# A minibinder interface on a bacterial DUF3168 protein

The target is a bacterial DUF3168 domain-containing protein. Its site is a set of strands bearing hydrophobic side chains, bordered by loops and a helix near the N-terminus. The structures here are modeled, not measured, so every effect on binding is a prediction.

Target sequence: MATMSQIRDGLKTTIGGINGLRCYDVIPDNAINFPVAMFIPTNIEFDLAMQRGTDLYTFDVLIAVQRSDARTAQDKLDAFVTGSGSSSIRQIIYNNRTLGLANTDARVVNVSNYSADFNLNGIDGIGANLSIEVYTKGSS

Starting binder, 68 residues: DDYLDRALRSVGPGLGSDRSAAFQYARMVRLDPEMAREYARAGLRFARRVRPSPERERLIRYLERAAQ

In silico complex, binder last:
Amino acid sequence: MATMSQIRDGLKTTIGGINGLRCYDVIPDNAINFPVAMFIPTNIEFDLAMQRGTDLYTFDVLIAVQRSDARTAQDKLDAFVTGSGSSSIRQIIYNNRTLGLANTDARVVNVSNYSADFNLNGIDGIGANLSIEVYTKGSS
Amino acid sequence: DDYLDRALRSVGPGLGSDRSAAFQYARMVRLDPEMAREYARAGLRFARRVRPSPERERLIRYLERAAQ
Repeated sequence: MATMSQIRDGLKTTIGGINGLRCYDVIPDNAINFPVAMFIPTNIEFDLAMQRGTDLYTFDVLIAVQRSDARTAQDKLDAFVTGSGSSSIRQIIYNNRTLGLANTDARVVNVSNYSADFNLNGIDGIGANLSIEVYTKGSS
Repeated sequence: DDYLDRALRSVGPGLGSDRSAAFQYARMVRLDPEMAREYARAGLRFARRVRPSPERERLIRYLERAAQ
């Protein structure tokens, strides 16, 4: 059975394989490097659908790019949220959906808050949320 | 604190502003006890930059307790 810590680390390692993307599970105290991904646990559901030993962990991955030229920023954001491509978060998760963990299966469910305004530590950008569901079969 | 609980449910997810980031980390404290201290400390950094208000002060007290 995978723990919250193992799942968080697995997501960070997997999505961190995207070239040029800086990944954080806790936002740093100092300057943030863009493009950035932040991992936000949102929900845990034990014994999914009364199926003992299967737990569902839900994360939002907040992806953001620095707003420079609006077209350039949008193109960079799109590369992360599209379904395929070398920078696609959906594709990199699909290609490593176990996250390197036993009895674990992850998928990107949807994209929300697409092109939402983002201002962090005074730096202006645009972002989106990718919802990721991670199923893990518990040992009981 | 009933007021904090309602505020946490009403604030959308995200790290787009100091206020939203502070509330997001406060929500995460409740969900992930293993990381609660780290989440609370991060939340405090954001909460302290928010414009003073009764809501802000309640949030800071909550996060200070969680960061101990």

At the start, binder helix 2 lays Q24, M28 and L31 along the target strand from I40 to I44. Helix 3 meets the target loop around V26, and binder loop residue L15 rests on target I27, M38 and L62. Each variant mutates the best binder so far, called the reference, and is compared with it.

## Helices 2 and 3 around target P41 and V26

L31F, in helix 2, is computed to be unfavorable. Phenylalanine covers the same target residues as leucine, P41, T42, N43 and I44, while binder Y39 loses its contact with target P41. The larger ring may disturb neighboring packing without reaching any new surface.

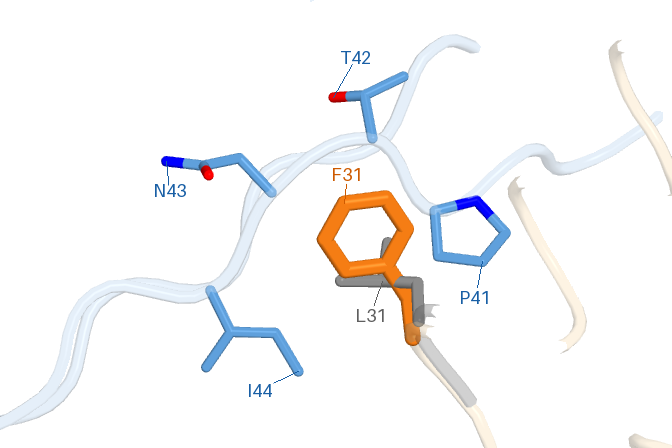
L31F beside target P41, T42, N43 and I44, with the old side chain gray, the new one orange and target residues blue. The close-ups each come from a single predicted structure, whose polar contacts are dashed; the text follows the consensus of the predictions, so the two can differ.

Y39N, in helix 3, is computed to be strongly unfavorable. The tyrosine spans target V26 and P41, and with asparagine the binder cannot be placed reliably. A short polar amide probably cannot replace a ring that bridges these nonpolar side chains.

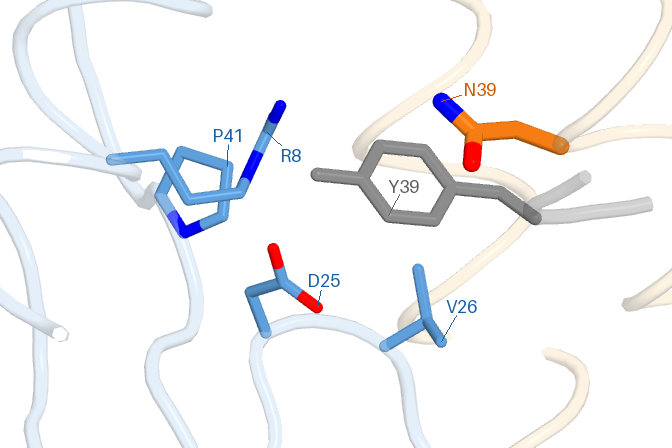
Y39N with target R8, D25, V26 and P41.

Next door, E38Y is also computed to be strongly unfavorable. The glutamate only grazes target V26, and the tyrosine variant has no dependable bound arrangement. So faint an original contact does not explain so large a penalty.

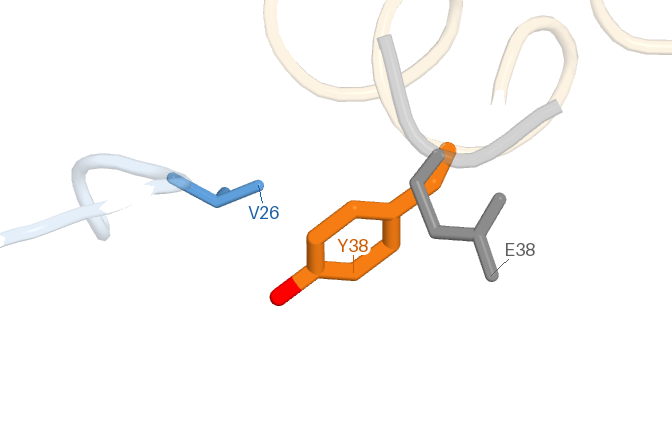
E38Y beside target V26.

For L31E, the computed effect is unfavorable. Glutamate keeps target P41 but gives up leucine's packing on T42, N43 and I44. Together with L31F, this suggests that the strand suits a medium-sized aliphatic side chain better than a charge or a ring.

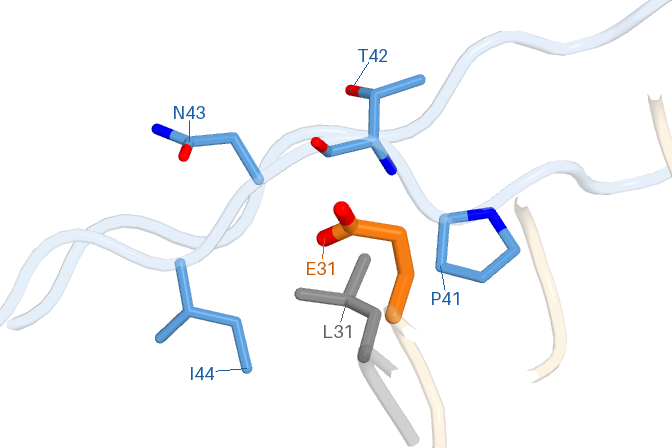
L31E with target P41, T42, N43 and I44.

V29A, in helix 2, is computed to be favorable and becomes the reference. Neither side chain touches the target consistently, but the backbone of binder P13 gains a hydrogen bond to target N129. The effect seems indirect, perhaps a change in how the binder's helices settle and present its loop.

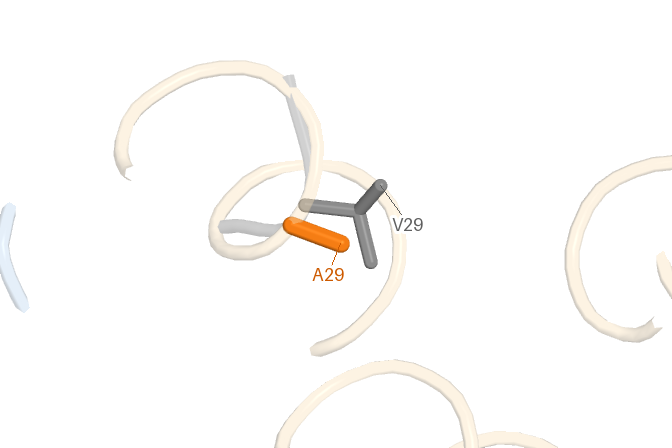
V29A, with no target residue near enough to draw.

S10N+D18P+Q24L is computed to be about neutral, so the reference stays. Positions 10 in helix 1 and 18 in helix 2 make no persistent target contact before or after. Leucine at 24 lies against target I40 as glutamine does, and binder L15 picks up target F118, with no net benefit.

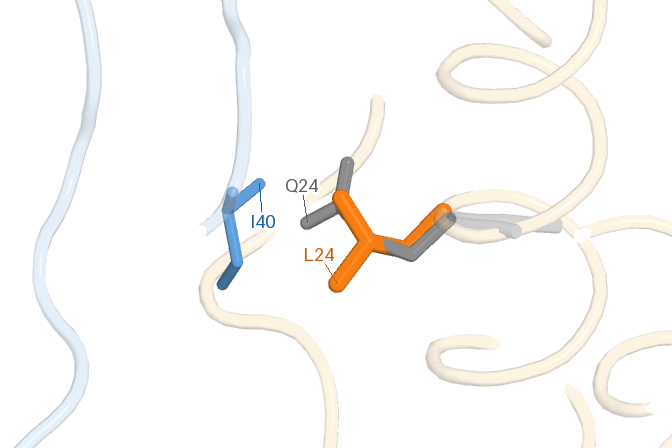
Q24L beside target I40.

In helix 3, F46D is computed to be unfavorable. Phenylalanine rests against target I27 and L120, whereas aspartate holds neither, plausibly because a carboxylate suits this greasy patch poorly. The bond from binder P13 to target N129 disappears, and binder Y25 leaves target I27. New contacts, from binder Y25 and M28 to target M38 and from binder M35 to target D25, do not compensate.

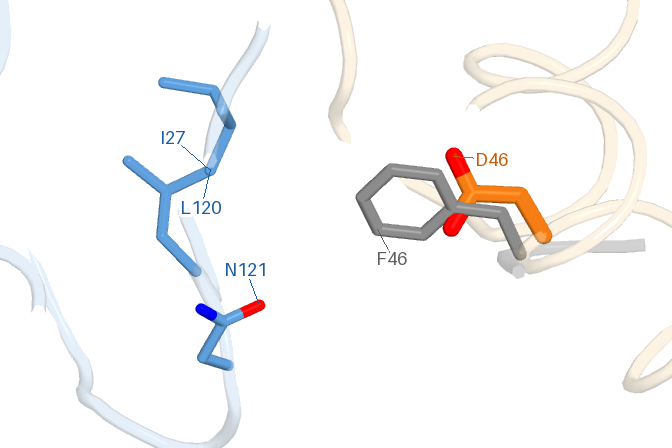
F46D with target I27, L120 and N121.

The computed result of M28L, in helix 2, is strongly unfavorable. Methionine lies across target I40 and P41, and the leucine variant yields no trustworthy placement. Both residues are hydrophobic, so shape is the likely issue: a flexible, unbranched chain may fit where a branched one cannot.

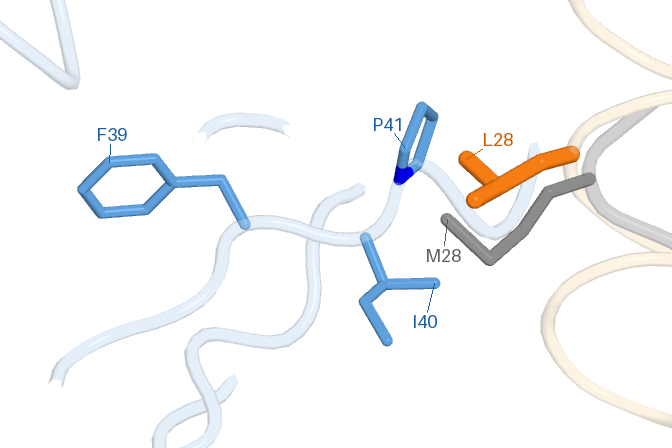
M28L with target F39, I40 and P41.

## The binder loop and its neighboring helices

P13R+A21Y+M35N is computed to be strongly unfavorable. Arginine in the loop loses proline's backbone bond to target N129, and asparagine in helix 3 loses methionine's packing on target R8. The new tyrosine in helix 2 reaches target I40 and L62. The whole binder shifts: its R27 bonds to the backbone of target T42, its L15 leaves target M38, and its L31 leaves target P41 and T42. No single mutation can be blamed.

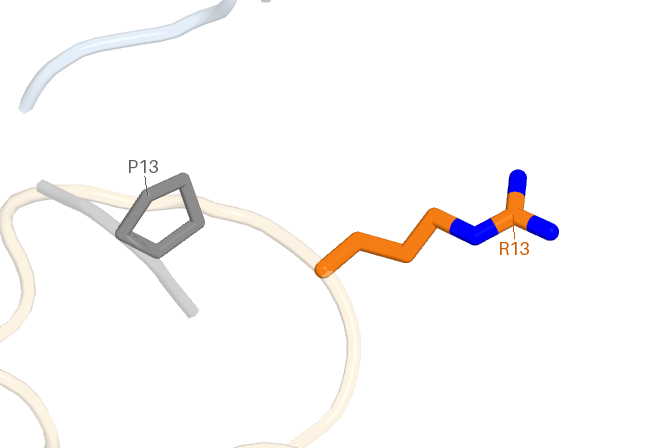
P13R, with the old binder laid onto the new pose and no target residue near enough to draw.

P13E+G16K+F46T is computed to be favorable, and all three mutations join V29A in the reference. Glutamate trades the backbone bond to target N129 for a hydrogen bond to target N113, though it sits near the like charge of target D60. Lysine packs against target D117, which glycine only brushes. Threonine gives up the ring's packing on target I27 and scarcely reaches target L120.

Elsewhere, binder L15 gains target F118, and binder L15 and S17 form backbone-to-backbone hydrogen bonds with target N119. Binder Y25 and R45 lose their contacts with target I27. The strand-like pairing may outweigh these losses, although this variant does not separate the mutations' contributions.

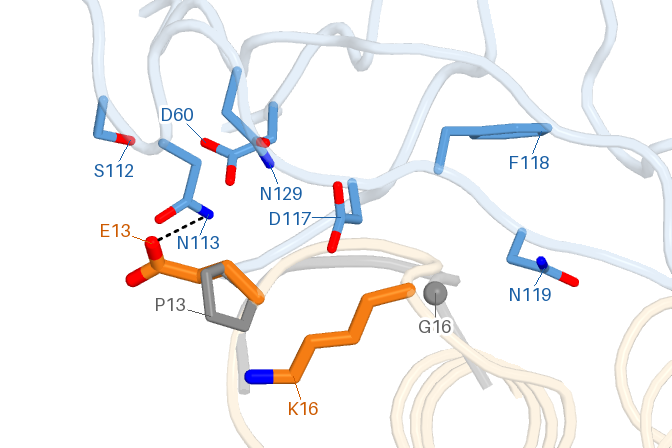
P13E+G16K with target D60, S112, N113, D117, F118, N119 and N129.

S17N+D18N+A42I is computed to be strongly unfavorable. In the reference, binder S17 pairs with target N119, binder D18 bonds to the backbone of target N121, and A42 in helix 3 sits against target V26. The variant's placement is too uncertain to give contacts. Crowding by isoleucine and disruption where the loop enters helix 2 are both possible.

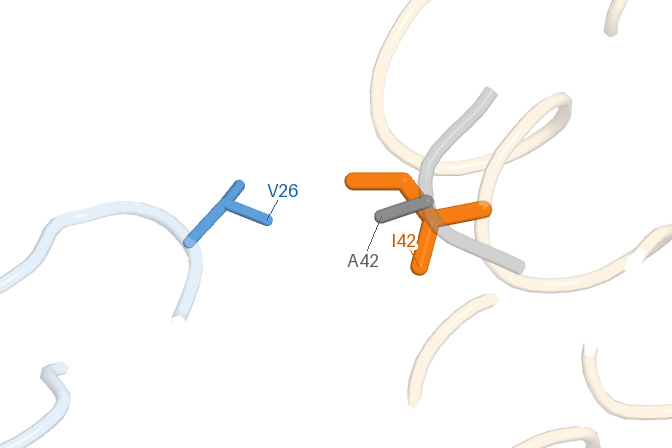
A42I beside target V26.

With A21L, in helix 2, the computed change is unfavorable. Alanine skims target L120, while leucine packs against target M38. The backbone bond to target N119 moves from binder L15 to K16, and binder D32 loses target M4. Extra bulk may displace the loop, a reading compatible with the shifted variant containing A21Y.

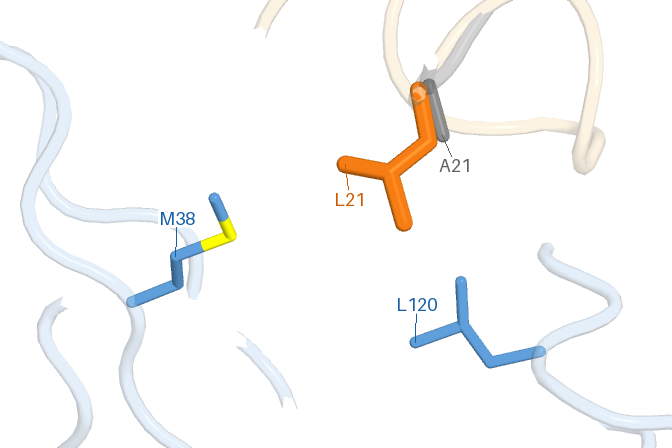
A21L with target M38 and L120.

The combination K16Y+Y39V+R49K is computed to be strongly unfavorable. Tyrosine at 16 moves the loop's packing from target D117 to A116. Valine at 39 loses target P41 and hardly reaches V26, while lysine at 49, in helix 3, keeps a hydrogen bond to target N121 without arginine's packing. Binder R27 gains target T42, but binder L31 and E38 lose target N43 and V26, respectively. The earlier Y39N result makes the missing ring a suspect, though it is not isolated here.

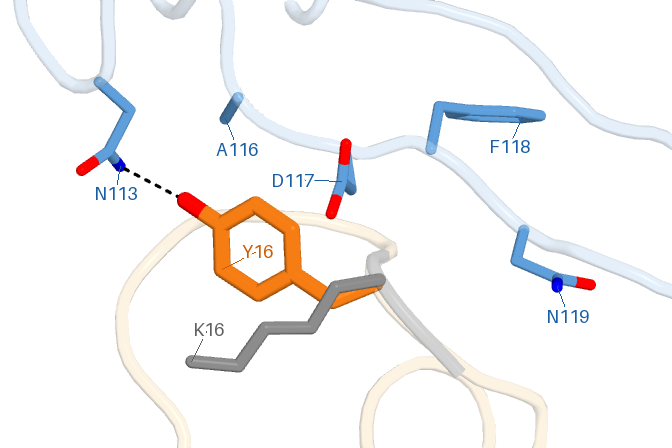
K16Y with target N113, A116, D117, F118 and N119.

E13P, which restores the starting proline, is computed to be favorable and is carried forward. Proline packs against target N113 in place of glutamate's hydrogen bond and recovers the backbone bond to target N129. Removing a negative charge near target D60 and stiffening the loop may both help. The earlier gain therefore appears to come from G16K, F46T or the pair.

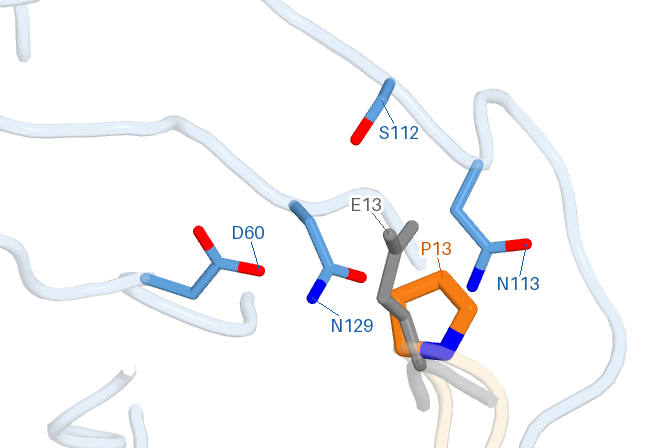
E13P with target D60, S112, N113 and N129.

At the start of helix 2, D18I is computed to be strongly unfavorable. Isoleucine cannot make aspartate's hydrogen bond to the backbone of target N121 and finds no lasting contact. Binder P13 also lets go of target N113 and N129, and binder L15 loses its bond to target N119, suggesting that the aspartate anchors the loop. Contacts gained by binder L15, E34 and R45, with target L120, S5 and D29 respectively, do not offset this.

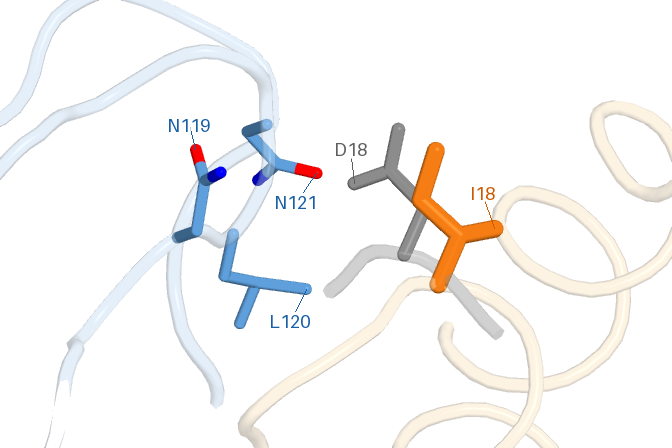
D18I with target N119, L120 and N121.

Within the loop, P13R+G14A+K16G is computed to be strongly unfavorable. Arginine gives up packing on target N113 but forms a salt bridge with target D60 and keeps the backbone bond to N129. Alanine at 14, like glycine, makes only glancing contacts, and glycine at 16 loses lysine's packing on target D117. Binder R45 adds packing on target D29. These contacts explain the size of the penalty poorly; moving the glycine may change which shapes the loop can adopt.

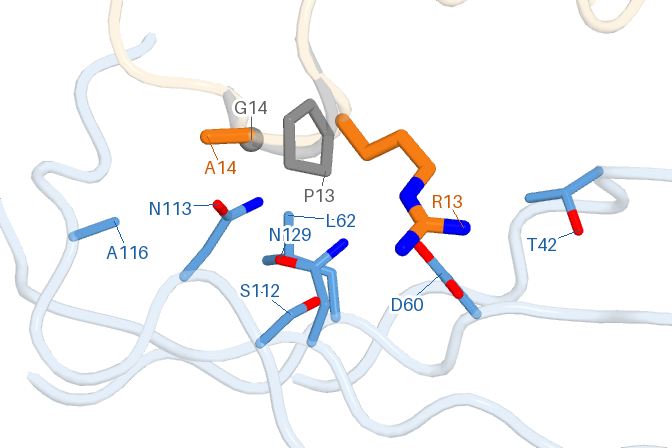
P13R+G14A with target T42, D60, L62, S112, N113, A116 and N129.

## Helix 3 beside target S5 and V26

E34Q is computed to be essentially neutral and is not kept. Glutamate lies at the fringe of target S5 and R8, and glutamine makes a hydrogen bond to S5. At the rim of an interface, such a bond may be worth little more than the bonds to water it replaces.

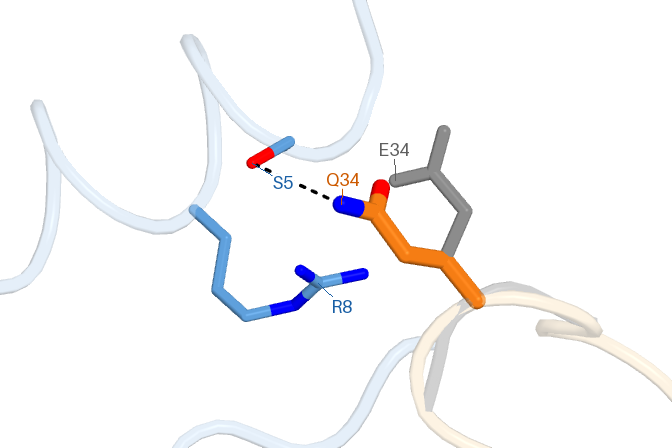
E34Q with target S5 and R8.

For A42S, the computed outcome is unfavorable. Both side chains sit against target V26, so the contacts alone show no cause. A hydroxyl pressed against valine may shed water without finding a bonding partner.

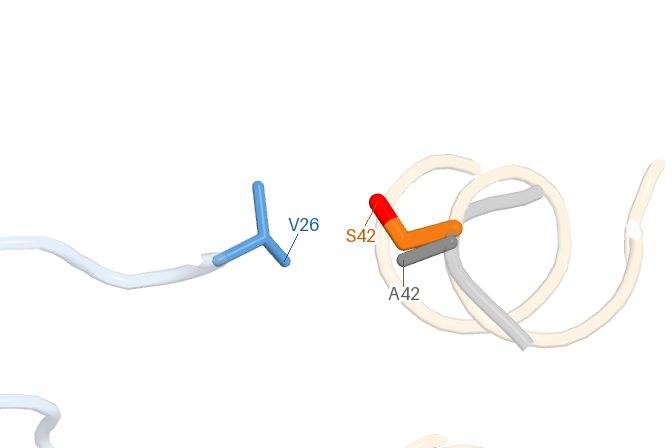
A42S beside target V26.

## The loop over target M38, L62 and F118

L15T is computed to be strongly unfavorable. Threonine keeps the backbone bond to target N119 but loses leucine's packing on target M38, L62 and F118. Binder P13 and K16 come off target N113 and D117, and binder S17 loses its bond to N119, although binder R45 gains packing on target D29. The shorter, more polar side chain probably fails to fill the hydrophobic patch that seats the loop.

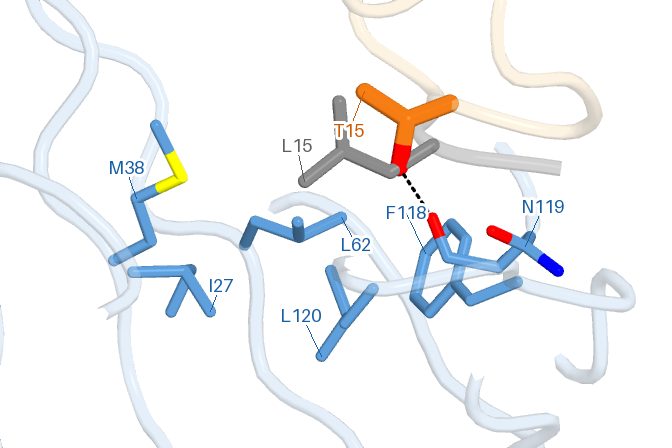
L15T with target I27, M38, L62, F118, N119 and L120.

## The whole interface

The best design carries G16K+V29A+F46T, and its binding is computed to be far more favorable than that of the start, with a confidently modeled interface.

Final binder: DDYLDRALRSVGPGLKSDRSAAFQYARMARLDPEMAREYARAGLRTARRVRPSPERERLIRYLERAAQ

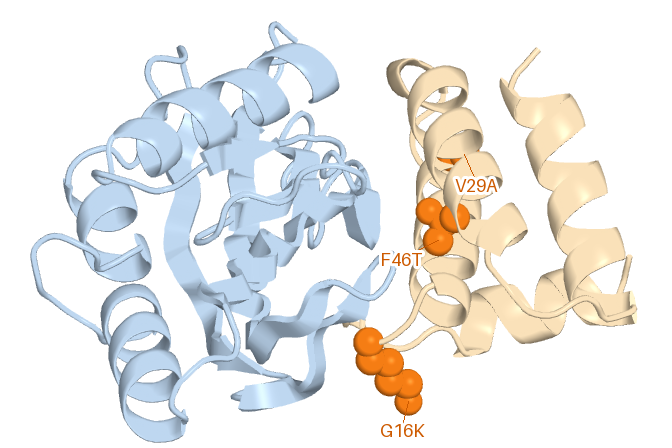
The final complex, with the target pale blue, the binder pale orange and side chains that differ from the start as orange spheres.

The predictions favor a hydrophobic center with closely matched shapes. On the binder, that means leucine at 15 over target M38, L62 and F118, methionine at 28 across target M38, I40 and P41, and leucine at 31 along target P41 to I44. Tyrosine at 39 bridges target V26 and P41, and alanine at 42 sits against V26. Alanine is also preferred over the larger residues tried at binder positions 21 and 29.

Around that center, the models favor a loop held against the target's strands. Binder P13 bonds through its backbone to target N129, binder L15 and S17 pair with target N119, binder K16 rests on target D117, and binder D18 holds the backbone of target N121. Complementary charges line the rim, with binder D32 facing target R8 and binder R45 and R49 facing target D29.

The predictions argue against polar replacements at binder positions 15, 31, 39 and 42, leucine at 28, aromatic rings at 31 and 38, acidic residues at 13 and 46, and isoleucine at 18. An added hydrogen bond or salt bridge does not ensure better predicted binding, and the favored design keeps both the central packing and the loop's backbone pairing.